User: My target is a DUF2147 domain-containing protein from Hyphomicrobiales, possibly just one domain of it, and my design is a 77-residue minibinder.

Target: MFKYLLLTASLNLAVVPAHAQDPAGVQGIWSGQGEGDLTVDLKHLQDDIYKISIETTVAMEGDLPGCGGGVGGEVKLDKTGGNFFVENESYDPDSSIPGLKERYCEIGLTFTEGRKLLLEERSGCIGYHGASCGFSGELLHDDAGL

Starting design: MRKFPEKEQLKNEEGINTYIAYELESLIIRFVRAKKRKNPDEEALKSLLEKIKELVELLKGDPERYEFYKEVYEDLQ

What is the site like?

Model: It is mostly loops, including target residues 129–134, with helical stretches at 98–100 and 126–128. All structures and changes in binding here are computed, not measured. Each candidate is compared with the working design, the best so far, and replaces it only by improving on it.

User: If R33Y were built, would it beat the starting design?

Model: Probably not; it is predicted to fall far short. Arg33, on binder helix 2, hydrogen-bonds to the target's Gly127 backbone and lies against Tyr128. A rigid tyrosine may be unable to copy that reach, but the variant has no reliable pose to inspect.

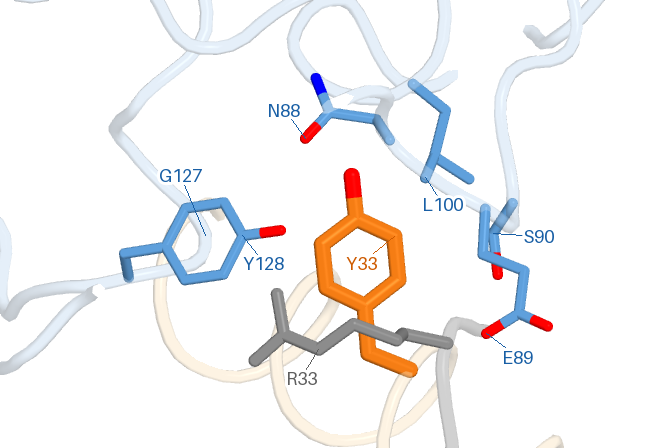
R33Y near target Gly127 and Tyr128, with the old side chain gray, the new orange and target residues blue. Only one of the repeated predictions is pictured each time, with dashes for its possible hydrogen bonds; the text counts only contacts that most of the models share.

User: Is the Y19Q version a better binder?

Model: No, it is predicted to be much poorer. Tyr19 in helix 2 rests on the target's Pro65 and Ala131, whereas glutamine only grazes Ala131 and Ser132. Binder Glu23 also loses Ala131. A polar amide seems ill suited to this nonpolar patch.

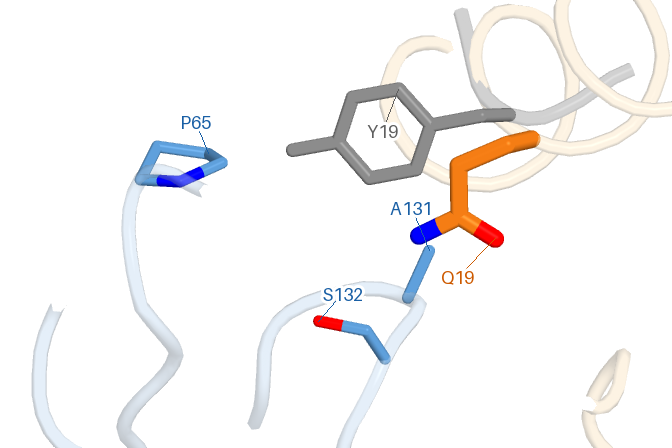
Y19Q with target Pro65, Ala131 and Ser132.

User: How does E23S fare?

Model: It fares worse in the prediction. Glu23, a helical turn along, packs against target Ala131, which serine seems too short to reach properly. Binder Tyr19 also slips off target Pro65.

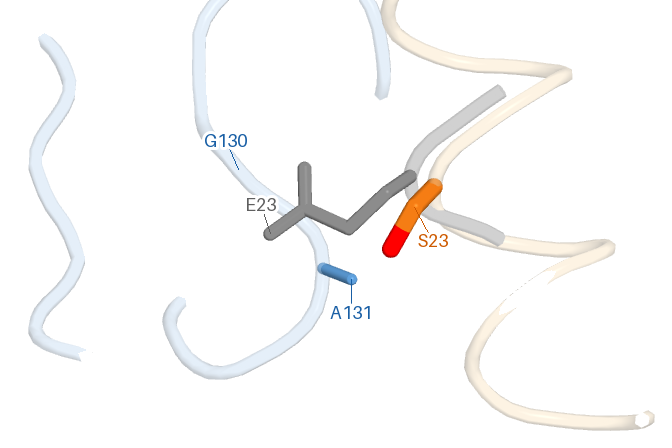
E23S beside target Gly130 and Ala131.

User: If I introduce I29V, does binding go down?

Model: No, predicted binding goes up, and this becomes the working design. Valine keeps isoleucine's contacts from helix 2 to target Gly99, Leu100 and Gly127, while binder Glu25 shifts its packing from target Ile97 to Pro98 and Gly99. The smaller hydrophobic group may let the helix settle more comfortably against the glycines.

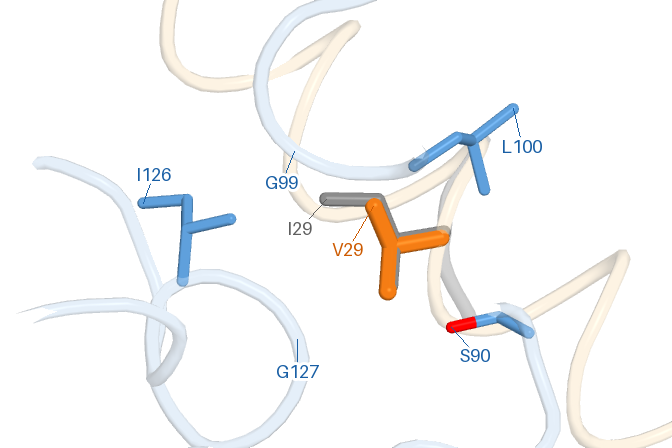
I29V among target Gly99, Leu100 and Gly127.

User: Would M1L+E25P+F68N beat the working design?

Model: Probably not; it is expected to be far weaker, with no dependable pose. Beforehand, binder Met1 skims target Glu35, Glu25 hydrogen-bonds to the Gly99 backbone, and Phe68 in helix 4 covers Ser96 and Ile97. Proline could distort helix 2 and asparagine gives up hydrophobic surface, but their effects cannot be separated.

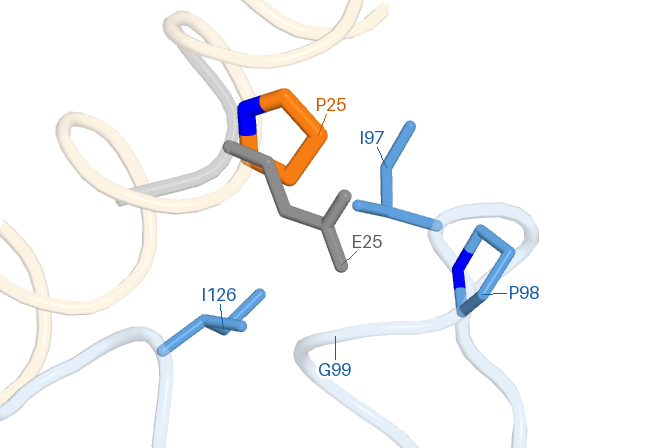
E25P with target Ile97, Pro98, Gly99 and Ile126.

User: Does P5V make a better binder?

Model: No, the two are predicted to be on par. Pro5, in the binder's opening loop, has no lasting contact. Valine frees a backbone NH, and the position now forms a backbone hydrogen bond with target Ala131. Binder Arg2 gains salt bridges to target Glu35 and Glu121, yet no net benefit appears.

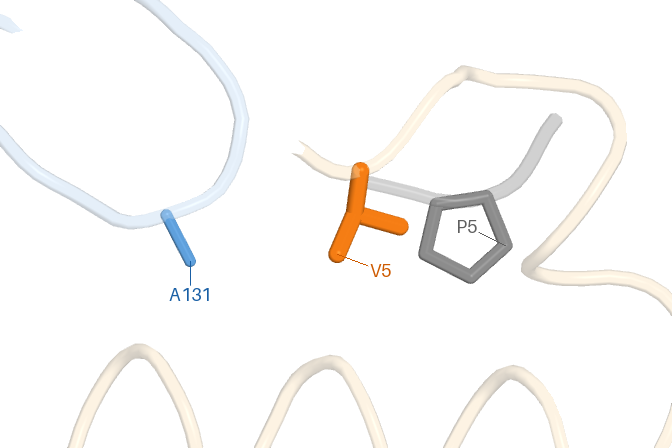
P5V beside target Ala131.

User: How does F4R+L10R+V29T compare?

Model: It is predicted to fare far worse, and the pose moves. Binder Phe4 packs against target Ala131 and Ser132; arginine instead forms salt bridges with Glu35 and Glu121. Position 10 in helix 1 remains marginal, and the binder's more polar Thr29 loses target Leu100. Lost hydrophobic packing may outweigh the new charge pairs, though no substitution is isolated.

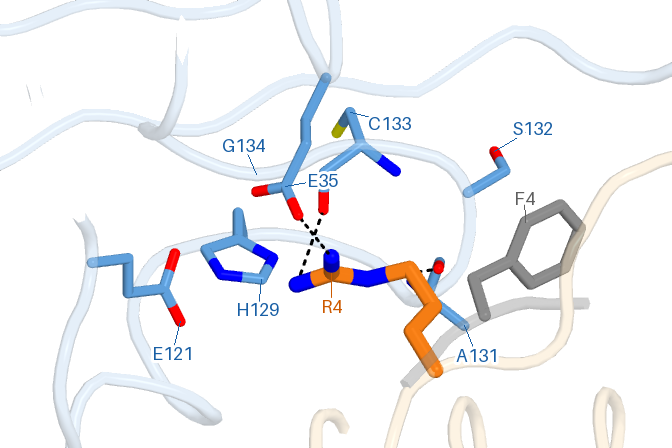
F4R near target Glu35, Glu121 and Ala131, with the old binder laid onto the new pose.

User: Does binding drop with E25V+V32T+F68Y?

Model: Yes, sharply, according to the prediction. Binder Val25 loses glutamate's hydrogen bond to target Gly99, and Thr32 keeps Leu100 but loses Ser90. Binder Tyr68 trades packing on target Ser96 and Ile97 for a bond to the Ser96 backbone. Binder Arg33 also leaves target Gly127 and Tyr128, so the damage looks widespread.

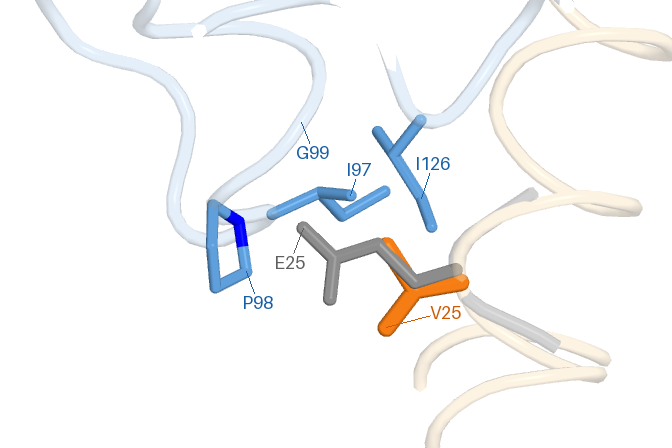
E25V facing target Pro98, Gly99 and Ile126.

User: Would E23D outdo the working design?

Model: Probably not; computed binding is much weaker. In the working design, binder Glu23 both packs against target Ala131 and hydrogen-bonds to its backbone. Aspartate keeps the charge and packing but loses the bond. Together with the serine result, this suggests that length matters here.

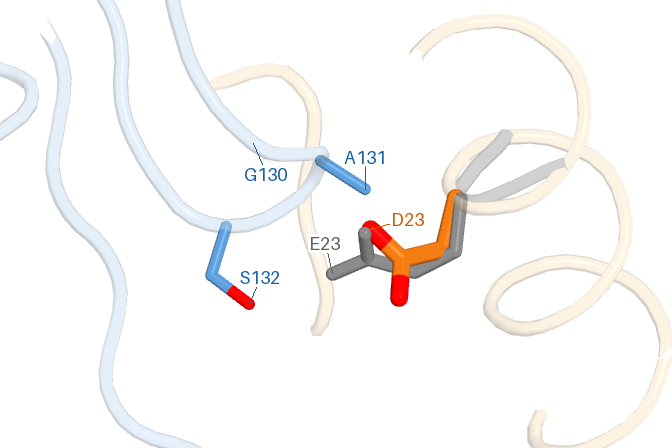
E23D with target Gly130, Ala131 and Ser132.

User: Is the Y22H version better?

Model: No, they are expected to bind similarly. Tyr22 in helix 2 only brushes target Ile126 and Ala131, and histidine still brushes Ala131, so there is apparently little to lose.

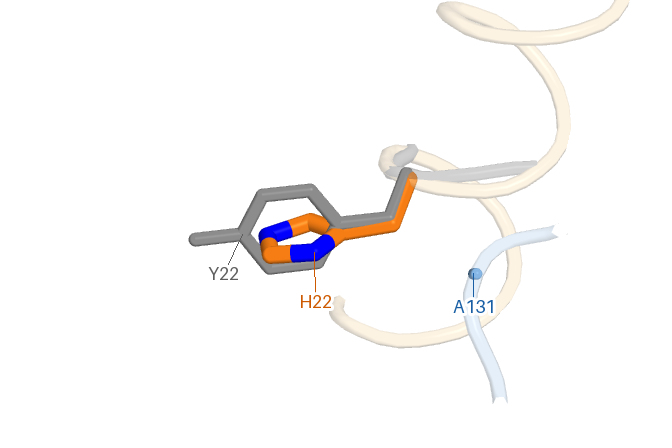
Y22H next to target Ala131.

User: How does K7L do?

Model: About equally, by prediction. Lys7 in helix 1 lies against target Leu64, while leucine merely skims Ser132. That Leu64 contact seems dispensable, or is offset as binder Lys3 gains target Ser132.

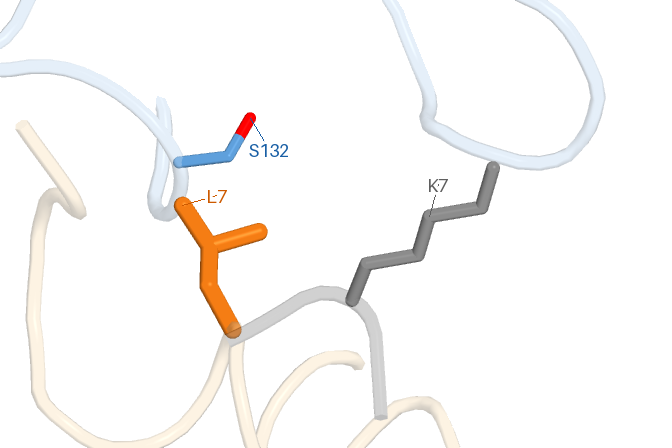
K7L near target Ser132, with the old binder laid onto the new pose.

User: If I add Y22F+E23D+R33Q, does binding fall?

Model: Yes, the predicted drop is large. Binder Phe22 stays peripheral, Asp23 lacks the bond to target Ala131, and Gln33 touches target Ser90 instead of Gly127 and Tyr128. E23D is costly alone, so the glutamine's share is uncertain.

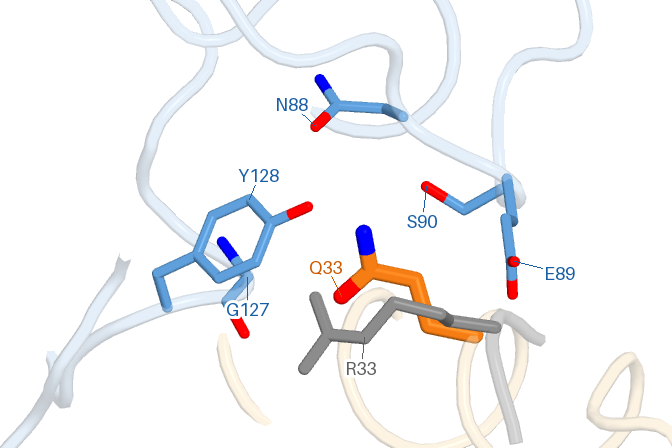
R33Q with target Ser90, Gly127 and Tyr128.

User: Would E43A+Y69W+V72A beat the working design?

Model: Most likely yes, by prediction, and all three substitutions are carried forward. In helix 4, Tyr69 hardly reaches target Ile97, but tryptophan packs against it, and Ala72 keeps valine's contact there. Position 43 in helix 3 has no regular target contact either way. The smaller alanine may make room for the larger ring, although only the combination is assessed.

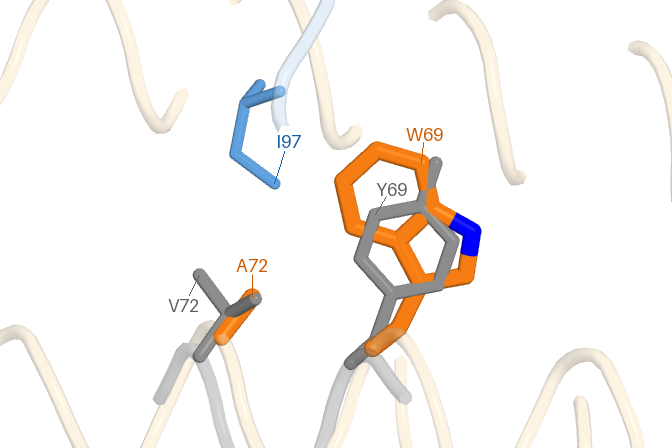
V72A and Y69W around target Ile97.

User: Is S26I an improvement on that?

Model: No, it is modelled as a poorer binder. Ser26, in the middle of helix 2, hydrogen-bonds to the backbone of target Ile126 and His129. Isoleucine packs against Ile126 and Ala131 but has no hydroxyl, and binder Glu23 loses its bond to Ala131 too. This spot appears to suit a small polar group.

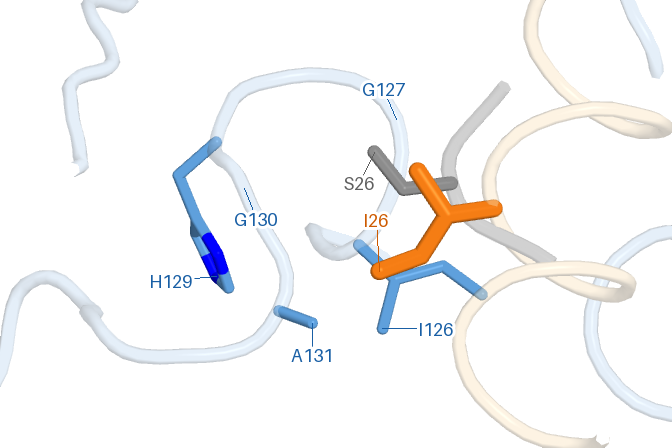
S26I with target Ile126, His129 and Ala131.

User: How does R2Y+Y22D+A72S fare?

Model: Worse, in the prediction. Binder position 2 only grazes target Glu35 with either side chain. The binder's Tyr22, which now packs against target Ala131, and Ala72, against Ile97, both give way to polar residues that make little contact. Either loss could contribute.

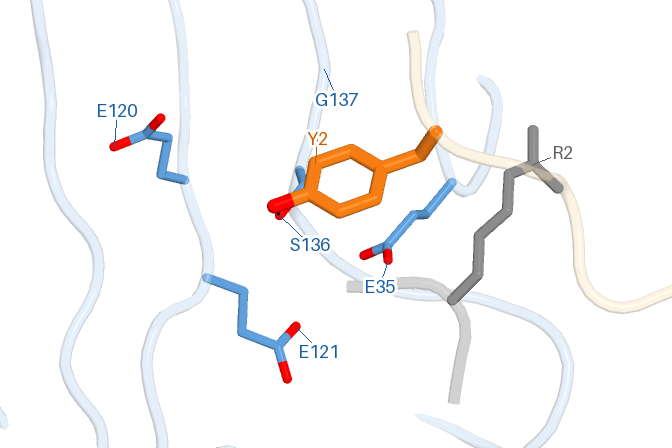
R2Y near target Glu35 and Glu121, with the old binder laid onto the new pose.

User: Does F4Y lower binding?

Model: No, predicted binding holds steady. Phe4 in the binder's loop covers target His129, Ala131, Ser132 and Cys133. Tyrosine keeps His129, picks up Ile126 and hydrogen-bonds to Glu121, apparently an even trade.

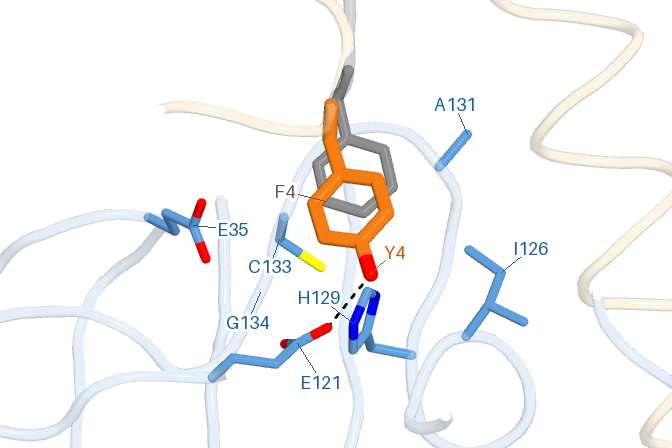
F4Y among target Glu121, Ile126 and His129.

User: Would Y19I+E25D+K36I come out ahead?

Model: Probably not; they are predicted to be even. Binder Ile19 loses target Pro65 and only brushes Ala131, while Asp25 preserves the bond to the Gly99 backbone. At the end of helix 2, Ile36 replaces lysine's bond to the target's Glu89 backbone with packing. The contacts do not explain why these losses are tolerated, but Tyr19 is evidently not indispensable.

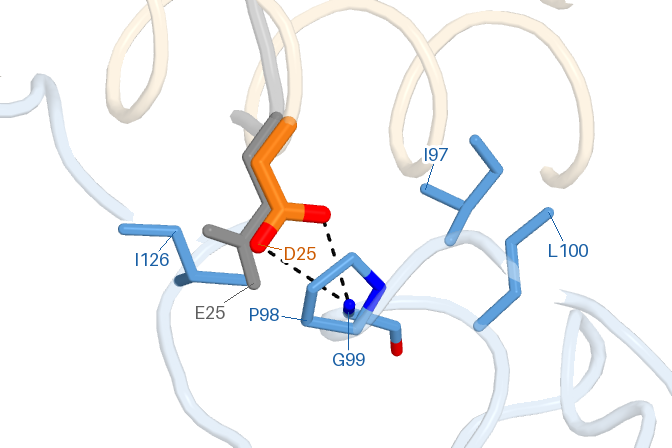
E25D beside target Pro98 and Gly99.

User: Is the Y19F+V32L+K36R version a better binder?

Model: No, it is predicted to be poorer. Binder Phe19 retains target Pro65 and Ala131, and Leu32 retains Ser90 and Leu100. Binder Arg36 packs against target Glu89 without lysine's backbone bond. The previous candidate loses that bond without an overall penalty, so the contacts leave this decline unexplained.

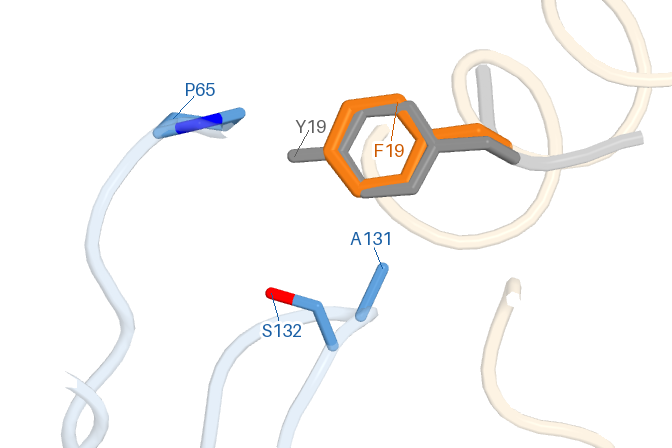
Y19F with target Pro65, Ala131 and Ser132.

User: How does M1G+R30Q+A34V compare?

Model: It is expected to fare about equally. Binder Gln30 packs against target Gly127 as arginine does, suggesting that charge is unnecessary there. Binder position 34 makes no lasting contact before or after, and Gly1 goes from none to just skimming target Glu121 and Arg122.

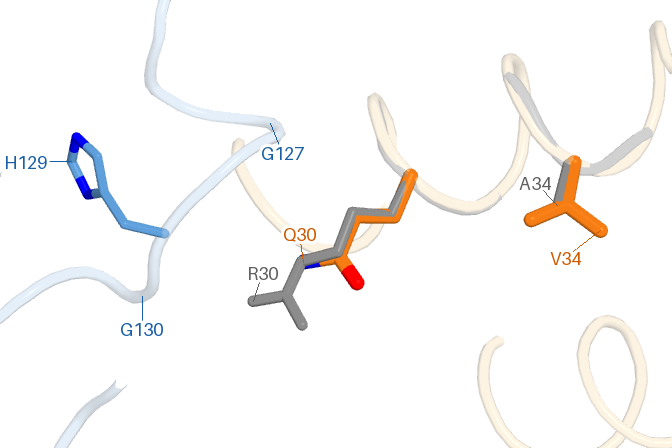
R30Q and A34V near target Gly127, His129 and Gly130.

User: Which design is best overall?

Model: The one carrying I29V+E43A+Y69W+V72A. It is predicted to bind better than the start, with a confidently modelled interface.

Final design: MRKFPEKEQLKNEEGINTYIAYELESLIVRFVRAKKRKNPDEAALKSLLEKIKELVELLKGDPERYEFWKEAYEDLQ

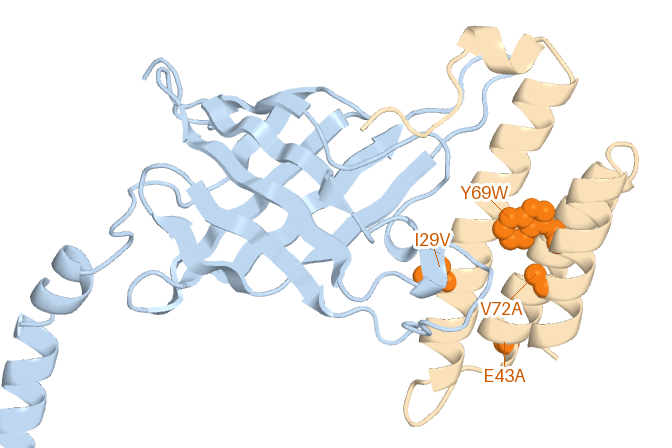
The final complex, with the target pale blue, the binder pale orange and side chains that differ from the start as orange spheres.

User: What does this target want from a binder?

Model: The predictions favor a helix whose side chains hydrogen-bond to the target's backbone: binder Glu23 to Ala131, Ser26 to Ile126 and His129, Arg33 to Gly127, and an acidic residue at 25 to Gly99. Alongside these, they favor compact hydrophobic residues, with binder Val29 and Val32 against target Leu100.

At the edges, they favor binder Phe68, Trp69 and Ala72 around target Ile97, an aromatic residue at binder position 4, and probably some nonpolar bulk at 19. Binder positions 5, 7 and 30 look more forgiving.

They argue against shortening the binder's Glu23, putting isoleucine at 26, glutamine at 19 or tyrosine at 33, and, less certainly, making its hydrophobic contacts polar. Extra salt bridges from the binder's opening loop bring no predicted advantage in these candidates.